Designing a minibinder against phosphoheptose isomerase

The target was phosphoheptose isomerase, a bacterial enzyme of heptose sugar synthesis. The site ran along one face of a helix near its N terminus and extended onto neighboring strands and loops.

Target sequence: MKSIVKQEISDTIDVLRKLAHDEAILVDIYSVAETCLNALKQGNKILFAGNGGSAADSQHLAAELVSRFNYDRPGLAAFALTTDTSALTAIGNDYGYEKLFSRQLEAVGNKGDIFFGISTSGNSLNILNALKIAQSIGIYTVGLTCESGGKMMNVCDCCIRMPSSHTPKIQECHIVVGHIICNLIEQGMFPNP

Starting binder, 63 residues: SDDEENDRRYERLLEQIYRRFLRAVEELKENFGGDAEIYFRENRRITRRTRRQLRRLERRFGL

Modelled complex:
Amino acid sequence: MKSIVKQEISDTIDVLRKLAHDEAILVDIYSVAETCLNALKQGNKILFAGNGGSAADSQHLAAELVSRFNYDRPGLAAFALTTDTSALTAIGNDYGYEKLFSRQLEAVGNKGDIFFGISTSGNSLNILNALKIAQSIGIYTVGLTCESGGKMMNVCDCCIRMPSSHTPKIQECHIVVGHIICNLIEQGMFPNP
Amino acid sequence: SDDEENDRRYERLLEQIYRRFLRAVEELKENFGGDAEIYFRENRRITRRTRRQLRRLERRFGL
Repeated sequence: MKSIVKQEISDTIDVLRKLAHDEAILVDIYSVAETCLNALKQGNKILFAGNGGSAADSQHLAAELVSRFNYDRPGLAAFALTTDTSALTAIGNDYGYEKLFSRQLEAVGNKGDIFFGISTSGNSLNILNALKIAQSIGIYTVGLTCESGGKMMNVCDCCIRMPSSHTPKIQECHIVVGHIICNLIEQGMFPNP
Repeated sequence: SDDEENDRRYERLLEQIYRRFLRAVEELKENFGGDAEIYFRENRRITRRTRRQLRRLERRFGL
């Protein structure tokens, strides 16, 4: 008897297989990791934002860099813009939810920083606004999104599109890609033979 | 066989594309790593060129 559980896993395997065979996406992942590495070496930082499950992804990935990923090493400069409840509620109240992340980038973003906008639809207004502000101040913009890319395709320096239109599967791919990037950054900054 | 030779040709061409990409990134880092504006602009150009080469390769081999 084939279970729903087995089918869900099989569907994830199929999506990940498509990802592994897309050479252009693999080049994007490597290029983004190298860009992050160079920015960190220059004293810049990596910023993340997303909504819902993508907010969890944002703080998850920031923690992998700040603490450690695979082995003990010095902290790496990263922040998630999704965790300071005072900033979130003040901005939401004073300027609206659509400014939630762009206002924080105005305050703490610097030329040469890297910003990851994570949106499974590619159309989240507060992520689009953040990407636009980031570009205007010389921050490198990375999008993690869905197969179509949505409106994010027009506002990212690099937009990595997962080969799925199903939100849970897209989010699974986002964390896979995010972990690969964290691994490449950690190894590039602090090689471990 | 014809299929095996096609696979080897694809892998050789893929490897050449990756080697050119990695060399270009290394040269960019060495020459302009300290200038974010130039680095970001040139990294985008290198990556987009490589993506086009990869897409052409896929079409050539029916992938």

Nothing was tested at the bench, so all structures and binding outcomes here are model predictions.

In the starting model, the binder's first helix laid L14, Y18, F21, L22 and V25 along the target helix between E23 and E34. Its second helix set Y39, F40, N43 and R44 against the region around target T35 and Y140, while T47, T50, K51's predecessor arginine and L54 followed the target helix back toward E23. Each candidate was made from the best design so far, the parent sequence, and compared with it.

Candidate 1, F to V at position 40, was predicted to impair binding severely. In the binder's second helix, F40 had rested against target T35, G112, I114 and Y140. Valine reached only Y140, and binder Y39 also lost its contact with target T35. The short, branched side chain probably could not span the patch that the ring had covered.

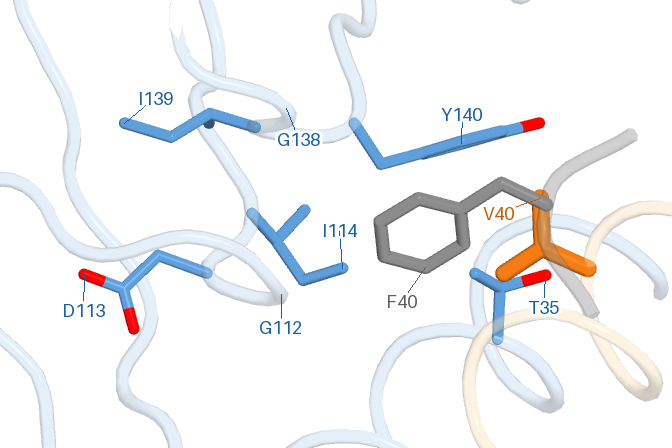
F to V at position 40 near target T35, G112, I114 and Y140, with the old side chain gray, the new one orange and target residues blue. Throughout, dashed lines are the polar contacts of just the one model drawn; the text goes by what most predictions agree on, which may be fewer bonds.

Candidate 2, R to K at position 55, ranked about level with the parent sequence and was not kept. The second-helix arginine had formed a salt bridge with target D22, whereas lysine only grazed D22 and A24. That ion pair apparently contributed little.

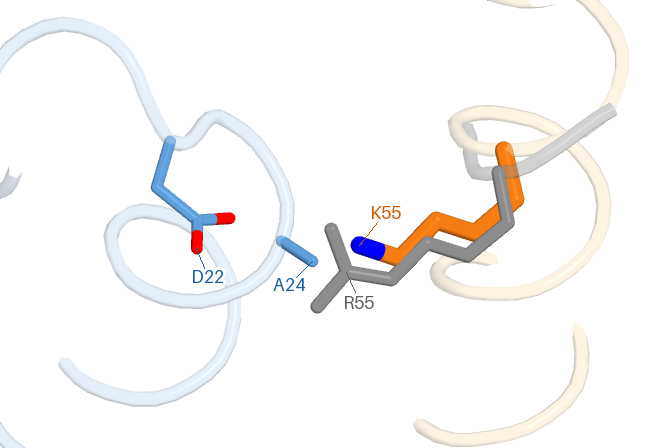
R to K at position 55, with target D22 and A24.

Candidate 3, G to L at position 34, underperformed in silico. In the loop between the binder's helices, both residues made only glancing contact with target Q42, so the contacts did not explain the result. Glycine permits backbone angles that leucine disfavors, which may have mattered in this turn.

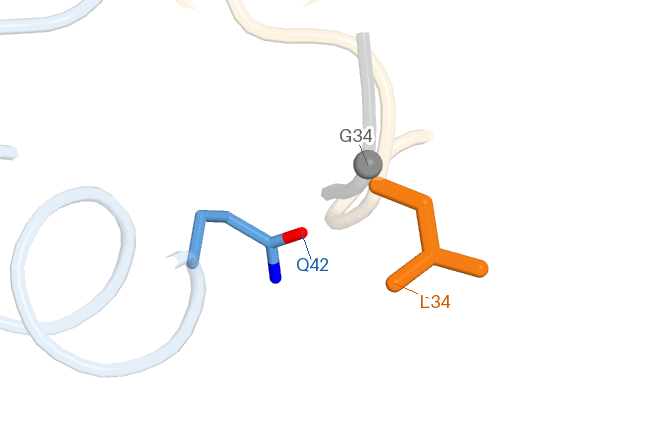
G to L at position 34, beside target Q42.

Candidate 4, R to K at position 51, was predicted to improve binding. Lysine preserved this second-helix position's packing against target A24 and D28 and its salt bridge with D28. It gave up a hydrogen bond to the A24 backbone, but also lost arginine's close approach to the positively charged target R161. Relief of that repulsion may have outweighed the missing bond. The candidate became the parent sequence.

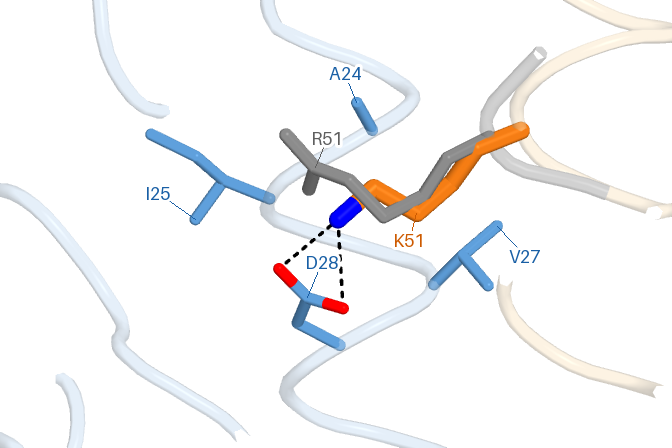
R to K at position 51, with target A24, V27 and D28.

Candidate 5, F to L at position 40, ranked far lower. Like valine, leucine retained target Y140 but lost T35, G112 and I114, and binder F21 and Y39 lost some packing too. A fairly large hydrophobic side chain seemed insufficient without the reach and flat shape of a ring.

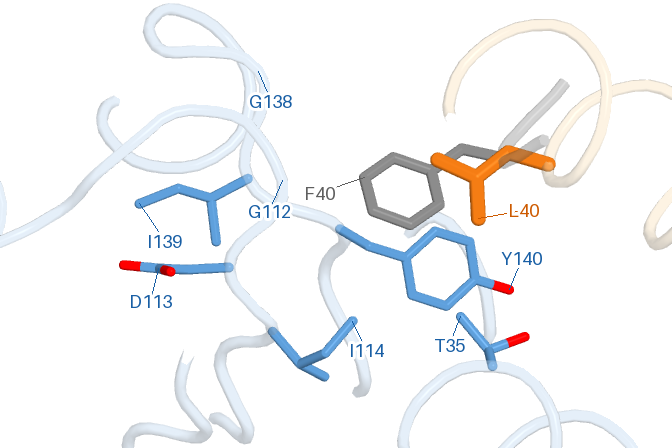
F to L at position 40, among target T35, G112, I114 and Y140.

Candidate 6, E to A at position 58, was predicted to be harmless but brought no gain, and was set aside. Near the end of the second helix, glutamate only brushed target E23 in the parent sequence, and alanine made no persistent contact. The position appeared peripheral.

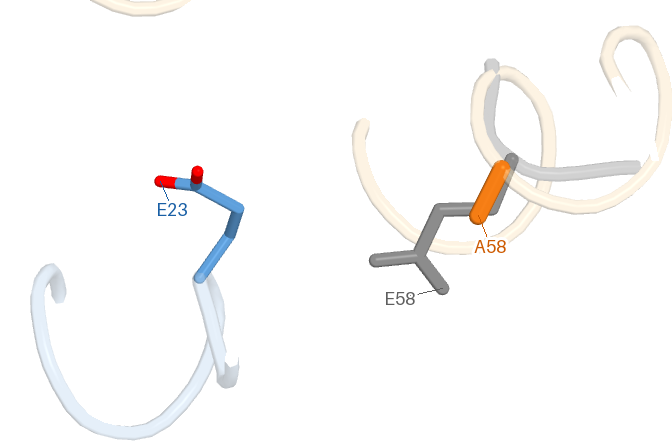
E to A at position 58, near target E23.

Candidate 7, T to F at position 47, was predicted to be harmful. Midway along the second helix, threonine had both touched target S31 and hydrogen-bonded to it. Phenylalanine contacted target S31 and C158 but had no hydroxyl for that bond. Packing of binder F21 against target S31, and of binder R44 against target Y140, also disappeared, suggesting that the ring crowded its neighbors.

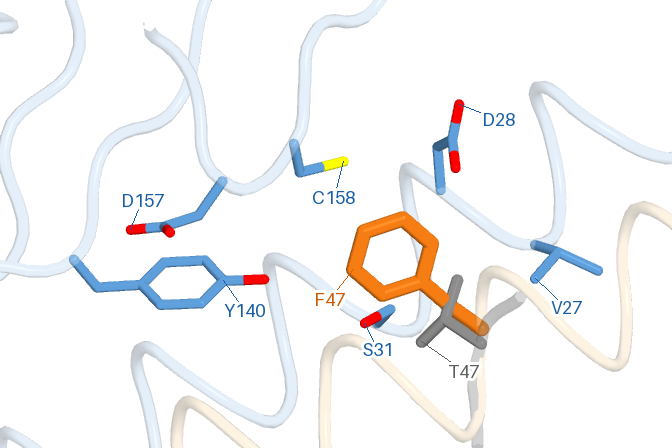
T to F at position 47, with target S31, Y140 and C158.

Candidate 8, K to A at position 29, outperformed the parent sequence in silico and replaced it. Lysine, late in the first helix, had formed a salt bridge with target E34, while alanine merely skimmed target N38. Meanwhile binder Y39 gained a hydrogen bond to the backbone of target E34. Exposed salt bridges often barely repay the cost of shedding water and ordering a long side chain, and removing this one may have let Y39 settle better.

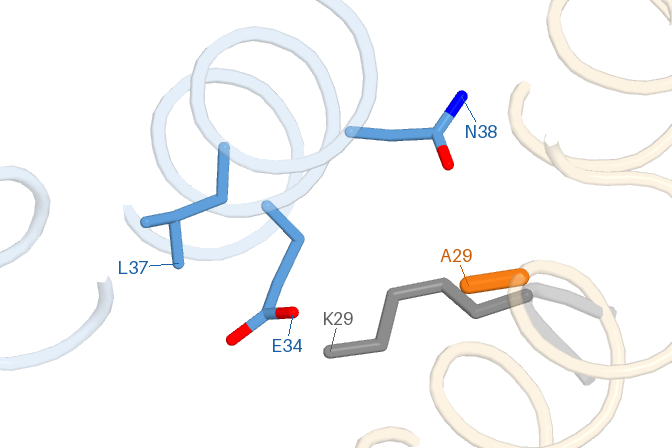
K to A at position 29, with target E34, L37 and N38.

Candidate 9, V to R at position 25, underperformed by a wide margin in silico. The first-helix valine had lain against target E34. Arginine instead hydrogen-bonded to target T35 and the backbone of S31, but the bonds from binder G33 to target N38 and from binder Y39 to target E34 were lost. Accommodating the long, charged side chain probably disturbed more than its new bonds repaid.

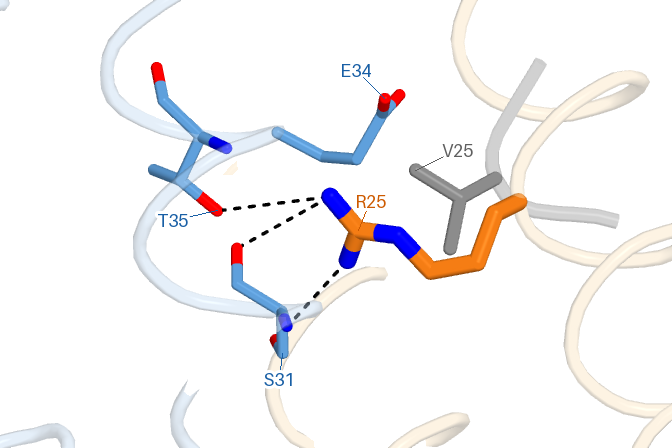
V to R at position 25, with target S31, E34 and T35.

Candidate 10 combined Y to R at position 39, F to T at position 40 and K to Y at position 51, and ranked far lower. In the parent sequence, Y39 had engaged target E34, T35 and N38, F40 had covered the patch around target I114, and K51 had paired with target D28. The mutant could not be placed reliably, so its contacts were unknown. Losing F40 was a plausible contributor, but the effect could not be assigned to one mutation.

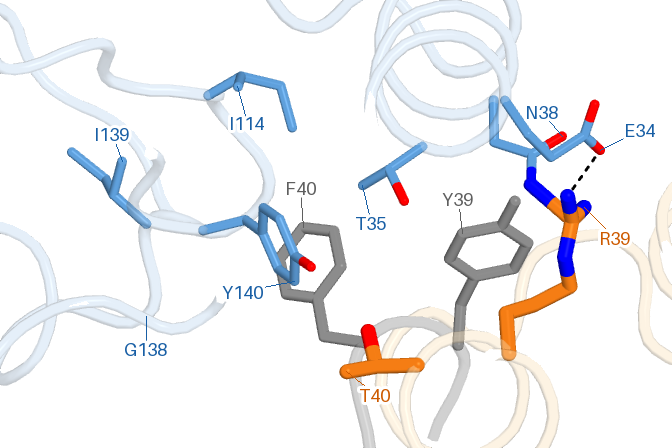
Y to R at position 39 and F to T at position 40, with target E34, T35, N38, I114 and Y140.

Candidate 11, F to N at position 40, was predicted to impair binding. Asparagine kept only the contact with target Y140, and a small polar amide seemed a poor match for this largely nonpolar patch. The drop was less severe than with valine or leucine, although the parent sequences differed and the contacts at position 40 did not explain the gap.

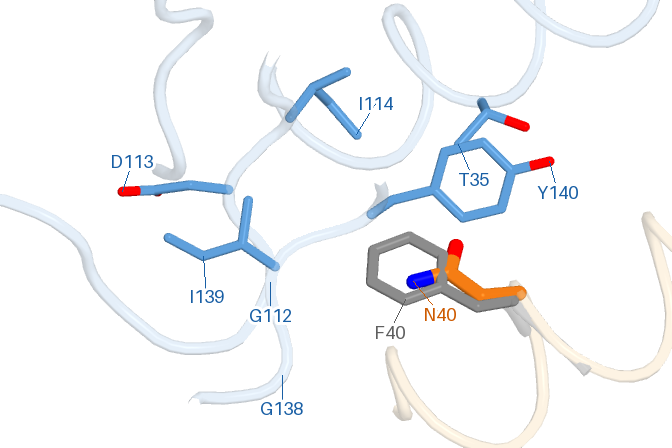
F to N at position 40, among target T35, G112, I114 and Y140.

Candidate 12, T to Y at position 50, was predicted to be very harmful. Threonine in the second helix had sat against target V27, and with tyrosine no dependable binding arrangement emerged. The ring may have been too bulky for the space, though no reliable contacts were available to support this.

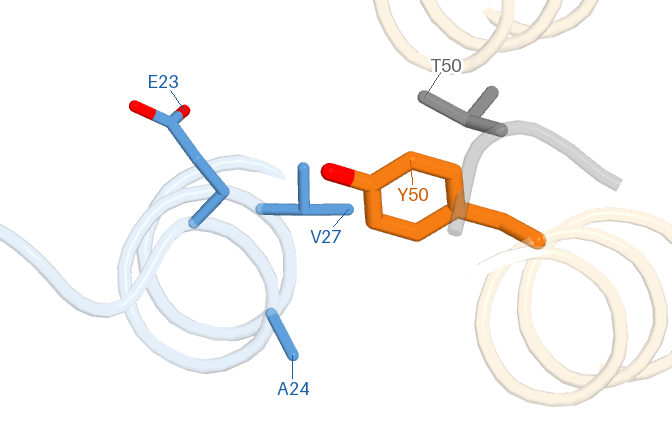
T to Y at position 50, with target E23, A24 and V27.

Candidate 13, A to T at position 29, left the ranking essentially unchanged, and alanine stayed. Both residues made only marginal contact with target N38, so the position seemed to accept either small side chain.

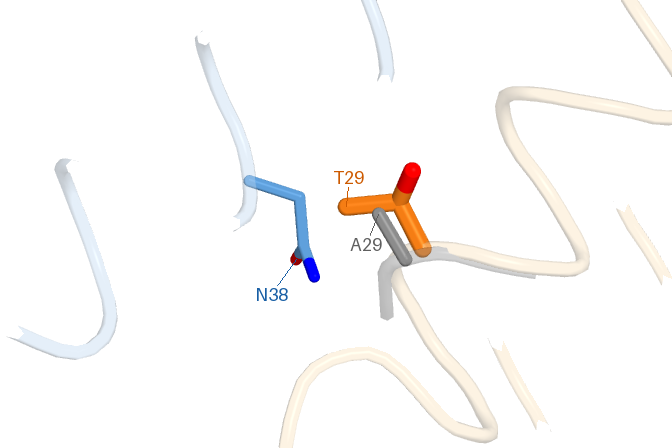
A to T at position 29, beside target N38.

Candidate 14 combined L to F at position 22, A to S at position 36 and L to V at position 54, and ranked higher. In the first helix, L22 had by now only grazed target E34, whereas phenylalanine lay against target Y30 and E34. Early in the second helix, serine lightly touched target K111 and G112, where alanine had skimmed G112. Valine at 54 kept target E23 but released V27, a target residue that binder K51 now contacted and binder F21 no longer did. The added aromatic packing was a plausible source of the gain, but no mutation was tested alone. All three entered the parent sequence.

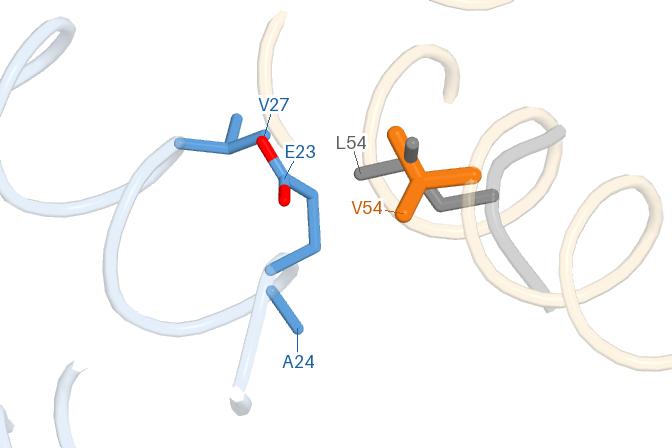
L to V at position 54, with target E23, A24 and V27.

Candidate 15, F to Y at position 40, performed on a par with the parent sequence in silico and was not adopted. Tyrosine preserved the packing against target T35, G112, I114 and Y140, and added a hydrogen bond to the G112 backbone. The ring appeared to be what mattered, with the new bond perhaps only offsetting the cost of taking a hydroxyl out of water.

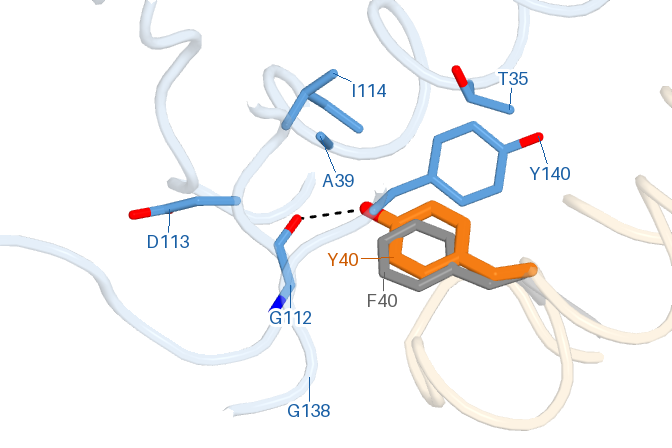
F to Y at position 40, among target T35, G112, I114 and Y140.

The best design was candidate 14, which ranked far above the starting binder in predicted binding. It carried L to F at position 22, K to A at position 29, A to S at position 36, R to K at position 51 and L to V at position 54.

Final sequence: SDDEENDRRYERLLEQIYRRFFRAVEELAENFGGDSEIYFRENRRITRRTKRQVRRLERRFGL

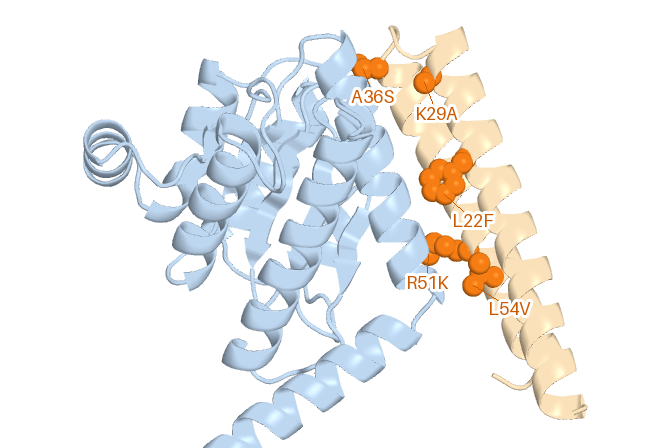
The final complex, with the target pale blue, the binder pale orange and the side chains that differ from the start as orange spheres.

Overall, the predictions favored an aromatic ring, F or Y, at binder position 40, covering target T35, G112, I114 and Y140. Along the target helix they favored compact residues at binder positions 25, 47 and 50, with the T47 hydroxyl bonding to target S31. Lysine was preferred to arginine at 51, opposite target D28, and a small residue to lysine at 29. Binder F22 against target Y30 was favored as part of a set with S36 and V54.

The final modelled interface also included binder L14, Y18 and F21 along the target helix, binder G33 and Y39 at target N38, binder N43 bonding to target S31 and T35, and binder R44 paired with target D157, though none of these was varied alone. Positions 55 and 58 tolerated the mutations tried. The predictions argued against nonaromatic replacements at 40, leucine in place of the loop glycine at 34, and bulky side chains at 25, 47 or 50, even where these offered new contacts.